The target was a response regulatory domain-containing protein from Pentapetalae.

Target sequence: MAAGSSSYSSMVLDEVKTPHVLAVDDSLVDRKLIERLLTKSACKVTTAENGQRALELLGLIDGQHAINNRRLQGPKVHMIITDYCMPGMTGYELLRKIKESSNLKEIPVVIMSSENVPTRIKKCLDEGAKEFMLKPLKQSDVKRLRCHMMQLGQPCNGRLCMGR

Starting antibody Fv, numbered sequentially along each chain: VH: QVQLVQSGAEVKKPGASVKVSCKASGYTFAIELIHWVRQAPGQGLEWMGRIDLEDANTKYAPRLQDRVTMTRDTSTSTVYMELSSLRSEDTAVYYCARDLIDPYYYDLVWGQGTTVTVSS VL: DVVMTQSPLSLPVTLGQPASISCKSSQSRLQLNSTVEQNWFQQRPGQSPRRLIYKVSNRDSGVPDRFSGSGSGTDFTLKISRVEAEDVGVYYCMQTVGDISTFGQGTRLEIK

Computed backbone of the complex, before any changes:
């Protein structure tokens, strides 16, 4: 069996190094922009149109049709990006619920907003958000976001991108 | 550059259906949604619905949802809007509009409009 | 259903003077002042509509900087800093909630 096992390395690398992002936004357009940009940057993306659906996907609440599959876990999530302003449940409220979970509190959460509101920024960062960003997500933001996700396996270029 | 060309004017009887086409060209943007908007003579704009070109997902205005259908043909880059059970108040100019979205470019392009006349 | 109410419905303006159009939504997305998909459109006589402003305050491609949008919650405003002859037409606000879009009734801008 040969040194040609490099094909195995490629398969393992894909499965281990493909970060998975949960993108939460009630805007169809904004969800698709985030999904497309991150997919082009070698991330797997799952989307949710609201905080309630996001909690169902994370296994923090049961959905009506998910009762029979309550123990089913999807692929691990390495980052959650959520809009702040959403009907029903704000990104801040979603952040709090994630950080209260012993299983999920270590997942980096990034909050996005159309406005730079200092009190919201402070509330989110104090509650453990990794970053608060202005919309739209840009290609230049991707390297920084990947650094946040790399704390789940490998440091970015040998340096950690913490707290910024 | 990006262009939307709509099918020609139509005259219909009450109770009939109309199917308006909108052919898109010159696109490579991240997100493409096709909206349909109509305007009765002397009146304002009315949003009818939109179709997502990626997966054909549709959303319709509640007042029209029982009568409108939007479809796509990816091989010809054409979107169709069909309105059934036509009434005289459906007389209008029907526009398609292409939502061209990219993080660095944000534009909405309109077709030339298709006049639909519903008369007995 | 969302209702978008514009005022004024008719807006005569002297060339070179500012103009302001108000739009009020019957429905707010939470107690938010961001990520509202609220747009402004212009329709010149005999032409297809043209988007001027998207997401409350962002100018669309090719839109002159004399046009600006602002607002939050249920209250939105389109301003034209100096009206030019080419600005004659009807202006519409639009809000999208739950992927359903609703236009206001329109404001006719005329040069007096």
């Amino acid at each position: 069996m040969a040194a040609g096992s490099s094909s195995y390395s490629s398969m393992v690398l894909d499965e281990v190094k493909t970060p998975h992002v949960l993108a939460v936004d009630d805007s169809l357009v904004d969800r698709k922009l985030i999904e497309r940009l991150l997919t082009k940057s070698a991330c797997k993306v799952t989307t949710a149109e609201n905080g309630q659906r996001a909690l169902e996907l994370l296994g923090l609440i049961d959905g009506q049709h998910a009762i029979n599959n309550r123990r089913l876990q999807g692929p691990k999530v390495h980052m959650i990006i959520t809009d702040y302003c959403m009907p029903g449940m704000t990104g801040y409220e979603l952040l709090r619920k994630i950080k209260e979970s012993s299983n999920l509190k270590e997942i980096p959460v990034v909050i996005m907003s159309s406005e730079n509101v200092p009190t919201r920024i402070k509330k989110c960062l104090d509650e453990g958000a990794k970053e608060f960003m202005l919309k739209p997500l840009k290609q230049s933001d991707v390297k920084r976001l990947r650094c946040h996700m790399m704390q789940l396996g490998q440091p970015c270029n040998g340096r950690l991108c913490m707290g910024r | 550059q990006v262009q939307l060309v709509q099918s020609g004017a139509e005259v219909k009887k009450p109770g009939a259906s109309v199917k308006v086409s909108c052919k898109a060209s010159g696109y490579t943007f991240a997100i493409e949604l096709i909206h349909w908007v109509r305007q009765a003579p002397g009146q304002g704009l009315e949003w009818m619905g939109r179709i997502d070109l990626e997966d054909a997902n549709t959303k319709y205005a509640p007042r029209l949802q029982d009568r409108v259908t939007m479809t796509r043909d990816t091989s010809t880059s054409t979107v169709y809007m069909e309105l059934s059970s036509l009434r005289s108040e459906d007389t209008a100019v029907y526009y398609c509009a292409r939502d061209l979205i990219d993080p660095y470019y944000y534009d909405l392009v309109w077709g030339q409009g298709t006049t639909v006349t519903v008369s007995s | 259903d969302v209702v978008m109410t514009q005022s004024p419905l008719s807006l005569p303006v002297t060339l070179g003077q500012p103009a302001s159009i108000s739009c009020k939504s019957s429905q707010s997305r939470l107690q938010l002042n961001s990520t509202v998909e609220q747009n402004w459109f212009q329709q010149r006589p005999g032409q297809s509509p043209r988007r001027l402003i998207y997401k409350v305050s962002n100018r669309d491609s090719g839109v002159p900087d004399r046009f600006s949008g602002s607002g939050s919650g249920t209250d939105f405003t389109l301003k034209i800093s100096r009206v030019e002859a080419e600005d004659v037409g009807v202006y519409y606000c639009m809000q999208t909630v739950g992927d359903i879009s609703t236009f206001g009734q329109g404001t006719r801008l005329e040069i007096k």

All structures and binding effects described here were predicted by computation, and none was measured in a laboratory.

## Heavy-chain Asp102 to Val

Changing heavy-chain Asp102 to Val was predicted to destabilize the complex. The aspartate, in CDR-H3, had only grazed target Leu33, yet with valine the antibody could not be placed reliably. So slight a contact did not explain the loss. The starting design remained the incumbent.

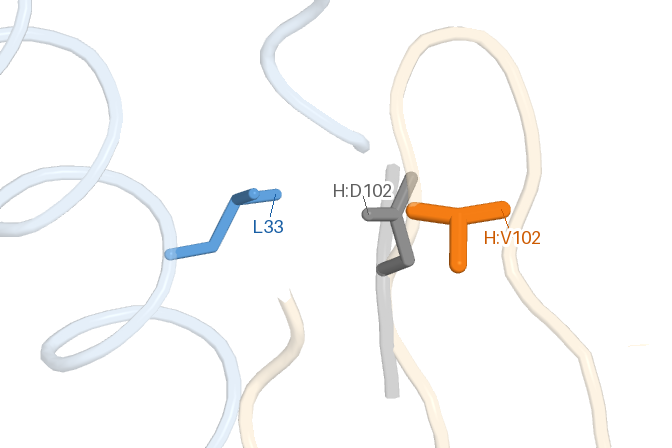
Heavy-chain Asp102 to Val beside target Leu33, with the old side chain gray, the new one orange and the target's residues blue. These views use one predicted model apiece and draw its polar contacts as dashes; a bond that most other predictions lack is treated as absent in the text.

## Light-chain Leu30 to Ile

Light-chain Leu30 to Ile left computed binding about the same. Neither isomer made a lasting target contact from this CDR-L1 position, and the incumbent stayed.

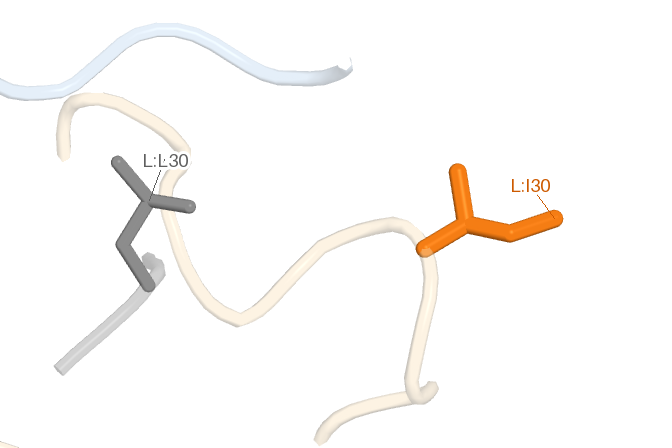
Light-chain Leu30 to Ile, with the old binder laid onto the new pose.

## Heavy-chain Tyr106 to Arg

With heavy-chain Tyr106 to Arg, the modelled interaction got stronger. The CDR-H3 tyrosine had no steady partner, and arginine only brushed target Val29. Elsewhere, light-chain Arg29 gained a salt bridge to target Glu115, while heavy-chain Asp52 and light-chain Thr35 settled against target Leu28 and Ser27, respectively. Hydrogen bonds from the heavy-chain Ala30 backbone to target Arg36 and from light-chain Glu37 to target Ser27 disappeared. The benefit may therefore have been indirect. This design became the incumbent.

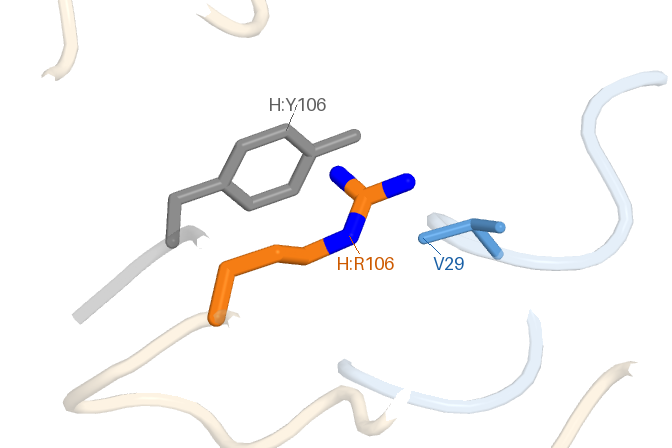
Heavy-chain Tyr106 to Arg, with target Val29.

## Heavy-chain Leu33 to Tyr

Computed binding went down sharply on changing heavy-chain Leu33 to Tyr. The CDR-H1 leucine had rested against target Leu28, and the variant had no dependable bound arrangement. The larger aromatic ring probably fitted this hydrophobic site poorly.

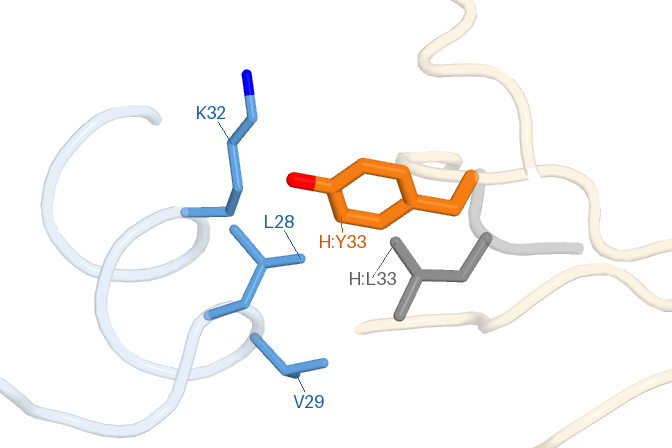
Heavy-chain Leu33 to Tyr, with target Leu28, Val29 and Lys32.

## Heavy-chain Arg50 to Gly

Heavy-chain Arg50 to Gly made the modelled interaction far weaker. This CDR-H2 arginine had also lain against target Leu28, and without it the antibody's placement became uncertain. Arginine offers a long packing surface as well as a charge; glycine removed both and may have loosened the backbone.

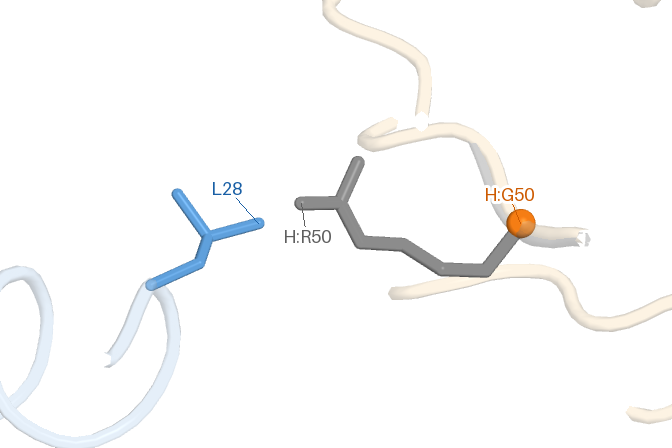
Heavy-chain Arg50 to Gly near target Leu28, with the variant laid onto the earlier pose.

## Heavy-chain Asp55 to Glu

Changing heavy-chain Asp55 to Glu had little effect on predicted stability. Unlike aspartate, the longer CDR-H2 side chain formed a salt bridge with target Lys32, but it also approached the like-charged target Glu35. Heavy-chain Asn57 replaced heavy-chain Leu33 against target Leu28, and the light chain lost its Arg29 bridge to target Glu115 and its Thr35 packing against target Ser27. Gains and losses apparently cancelled, and the change was not kept.

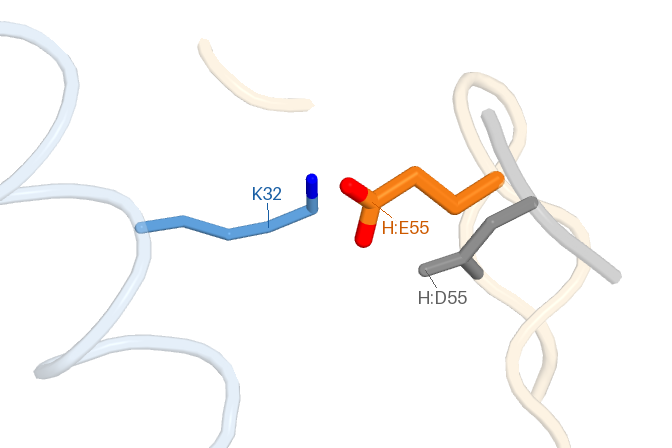
Heavy-chain Asp55 to Glu, with target Lys32.

## Light-chain Asn33 to Gln

Computed binding held roughly steady with light-chain Asn33 to Gln. A backbone-to-backbone hydrogen bond from CDR-L1 to target Met86 gave way to glancing contacts with target Cys85, Met86 and Arg120, and heavy-chain Asp52 left target Leu28. That hydrogen bond seemed dispensable, though the incumbent retained asparagine.

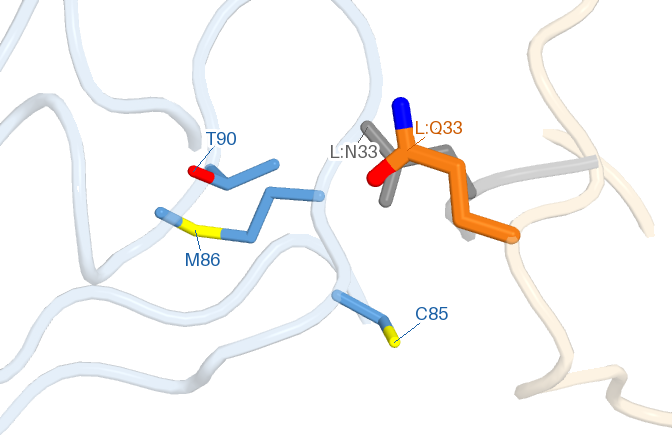
Light-chain Asn33 to Gln, with target Cys85, Met86 and Thr90.

## Heavy-chain Glu54 to Tyr

The modelled interaction got weaker with heavy-chain Glu54 to Tyr. This CDR-H2 position traded a salt bridge with target Lys32 for packing against target Arg36. Heavy-chain Tyr104 and light-chain Asp99 gained packing with target Lys138 and Leu28, respectively, while heavy-chain Asp52 lost target Leu28 and light-chain Arg29 lost target Glu115. The added packing apparently could not replace the charge pairs.

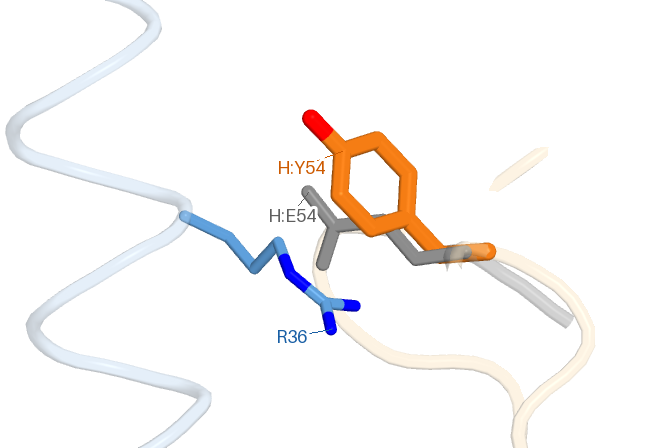
Heavy-chain Glu54 to Tyr near target Arg36, with the old binder laid onto the new pose.

## Heavy-chain Phe29 to Asp

Heavy-chain Phe29 to Asp was predicted to stabilize the complex. Both residues hydrogen-bonded to target Arg36 through the CDR-H1 backbone, so the contacts did not explain the gain. A negative charge may have suited this basic stretch of target helix. The new incumbent carried heavy-chain Asp29 and Arg106.

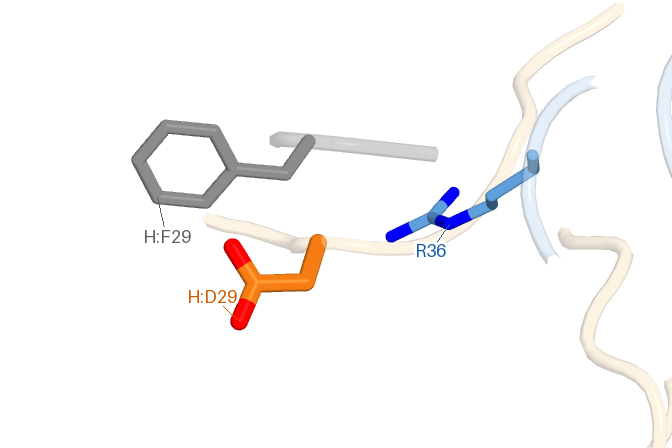
Heavy-chain Phe29 to Asp, with target Arg36.

## Light-chain Asp99 to Ser

On changing light-chain Asp99 to Ser, computed binding went down. The CDR-L3 aspartate had hydrogen-bonded to the backbone of target Leu28, which serine scarcely reached. A short, neutral side chain was probably a poor substitute for the carboxylate.

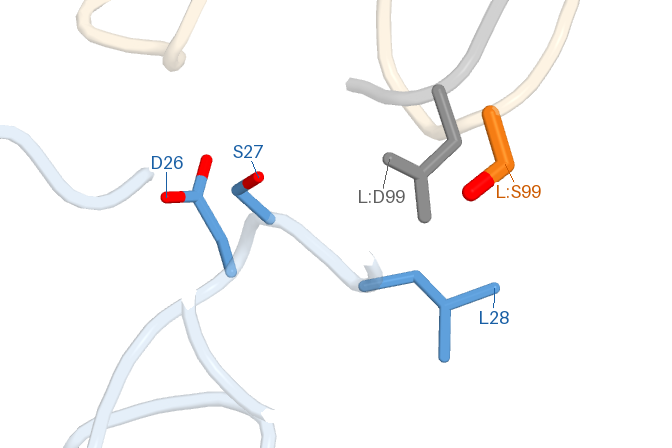
Light-chain Asp99 to Ser, with target Asp26, Ser27 and Leu28.

## Heavy-chain Tyr104 to Thr

Heavy-chain Tyr104 to Thr left the modelled interaction much as it was. The CDR-H3 tyrosine had leaned on target Gln139 and hydrogen-bonded to its backbone, whereas threonine found no regular partner. Those contacts apparently contributed little, and the incumbent stood.

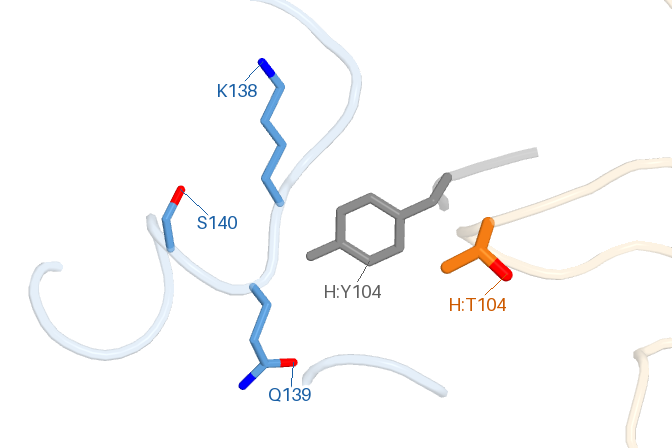
Heavy-chain Tyr104 to Thr, with target Lys138, Gln139 and Ser140.

## Light-chain Asn33 to Asp

Light-chain Asn33 to Asp was predicted to be roughly neutral. The hydrogen bond to target Met86 survived, plausibly because it used only backbone atoms. The change was not carried forward.

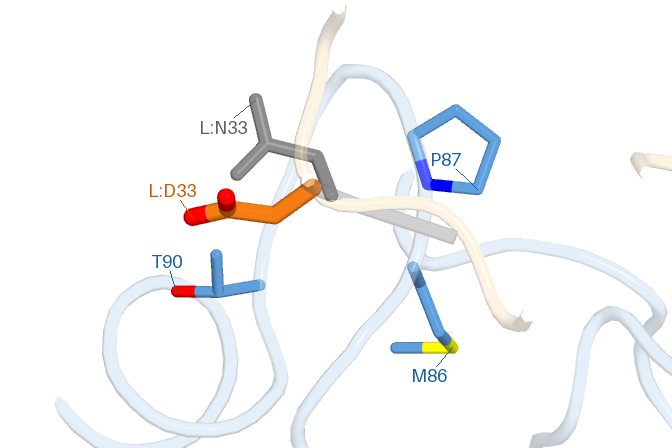
Light-chain Asn33 to Asp, with target Met86, Pro87 and Thr90.

## Light-chain Leu32 to Val

Computed binding hardly moved with light-chain Leu32 to Val. The CDR-L1 leucine had only skimmed target Cys85, so the shorter valine probably gave up little by losing touch. Leucine stayed.

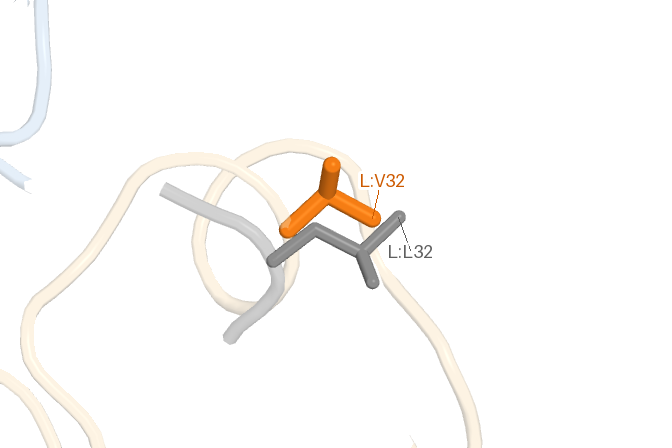
Light-chain Leu32 to Val, with no target residue close enough to draw.

## Light-chain Asp99 to Val

Changing light-chain Asp99 to Val was predicted to destabilize the complex severely. Aspartate had held the backbone of target Leu28, while valine yielded no convincing bound structure. Its branched, nonpolar side chain cannot hydrogen-bond at all, which may explain why it fared worse than serine.

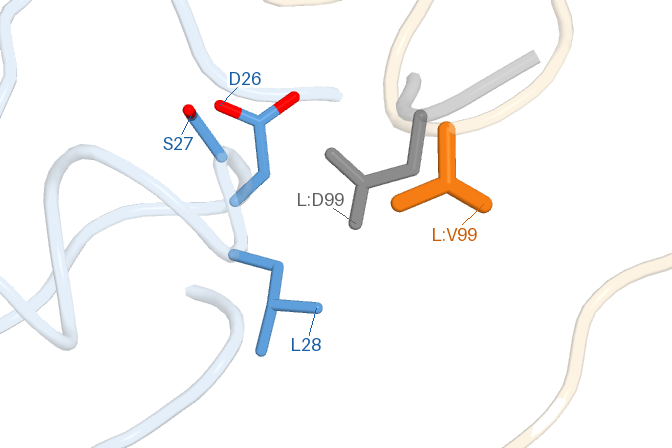
Light-chain Asp99 to Val, with target Asp26, Ser27 and Leu28.

## Light-chain Lys55 to Arg

With light-chain Lys55 to Arg, the modelled interaction was about as strong as before. Both residues formed a salt bridge from CDR-L2 to target Asp30, suggesting that either positive group would serve. The incumbent kept lysine.

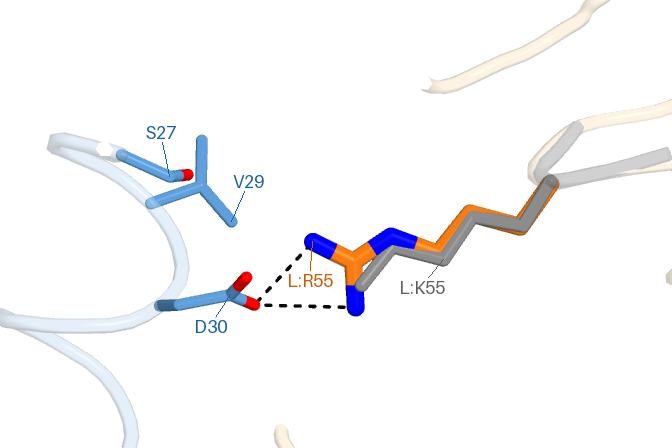
Light-chain Lys55 to Arg, with target Ser27, Val29 and Asp30.

## Light-chain Gly98 to Leu

Computed binding went up with light-chain Gly98 to Leu. Glycine had made no persistent contact from CDR-L3, whereas leucine nestled against target Asp26 and Pro87. It probably filled unused space beside these target loops. The change joined heavy-chain Asp29 and Arg106 in the incumbent.

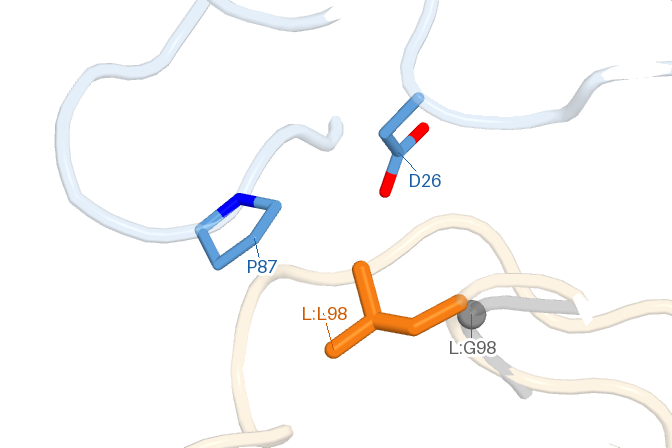
Light-chain Gly98 to Leu, with target Asp26 and Pro87.

## Light-chain Thr35 to Arg

Light-chain Thr35 to Arg weakened the modelled interaction. The CDR-L1 threonine had hydrogen-bonded to target Asp26, Asp83 and the Cys85 backbone while resting on Ser27. Arginine merely grazed target Cys85 and Ser114. Heavy-chain Tyr104 also lost its bond to target Gln139, and light-chain Leu98 left target Asp26. Although its charge complemented the aspartates, arginine was probably too long for this compact polar site.

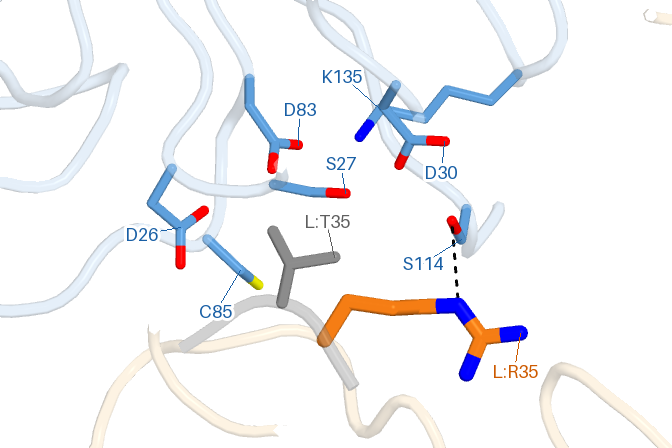
Light-chain Thr35 to Arg, with target residues including Asp26, Asp83, Cys85 and Ser114.

## The overall best design and the target's preferences

The best design combined heavy-chain Phe29 to Asp, heavy-chain Tyr106 to Arg and light-chain Gly98 to Leu. Its predicted binding was far stronger than the starting design's, with moderate confidence in the interface. In this model, heavy-chain Asp29 also formed a salt bridge with target Lys40.

Its sequence: VH: QVQLVQSGAEVKKPGASVKVSCKASGYTDAIELIHWVRQAPGQGLEWMGRIDLEDANTKYAPRLQDRVTMTRDTSTSTVYMELSSLRSEDTAVYYCARDLIDPYYRDLVWGQGTTVTVSS VL: DVVMTQSPLSLPVTLGQPASISCKSSQSRLQLNSTVEQNWFQQRPGQSPRRLIYKVSNRDSGVPDRFSGSGSGTDFTLKISRVEAEDVGVYYCMQTVLDISTFGQGTRLEIK

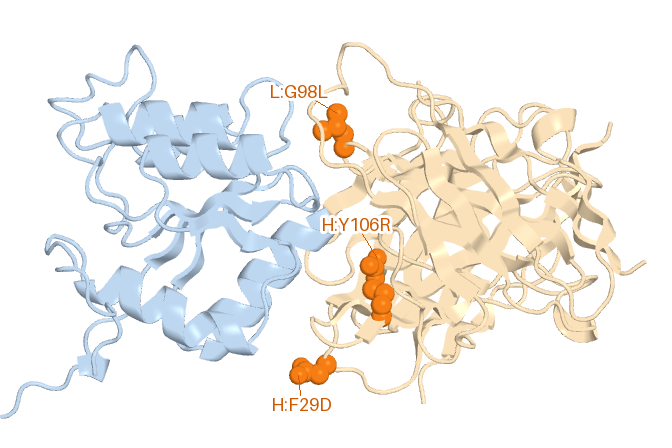
The whole final complex, with the target pale blue, the binder pale orange and side chains that differ from the start as orange spheres.

On the heavy chain, the predictions favored acidic residues facing the target's basic helix: Asp52 and Glu54 at target Lys32, and Asp29 near target Arg36 and Lys40. Nonpolar heavy-chain Ile31, Leu33, Ile101 and Pro103 covered target Leu28, Val29 and Leu33, although only position 33 among them was varied. Arginine was preferred at heavy-chain 50 and 106, perhaps partly for indirect reasons.

On the light chain, they favored compact hydrogen-bonding residues, Thr35 at target Asp26 and Asp83 and Asp99 at the target Leu28 backbone, plus hydrophobic Leu98 against target Pro87. Either lysine or arginine at light-chain 55 suited target Asp30. Light-chain 30, 32 and 33 and heavy-chain 55 and 104 tolerated the changes tried.

The predictions argued against bulky replacements at heavy-chain 33 or light-chain 35, removing the heavy-chain Arg50 side chain, and giving up the carboxylates at heavy-chain 54 and 102 or light-chain 99.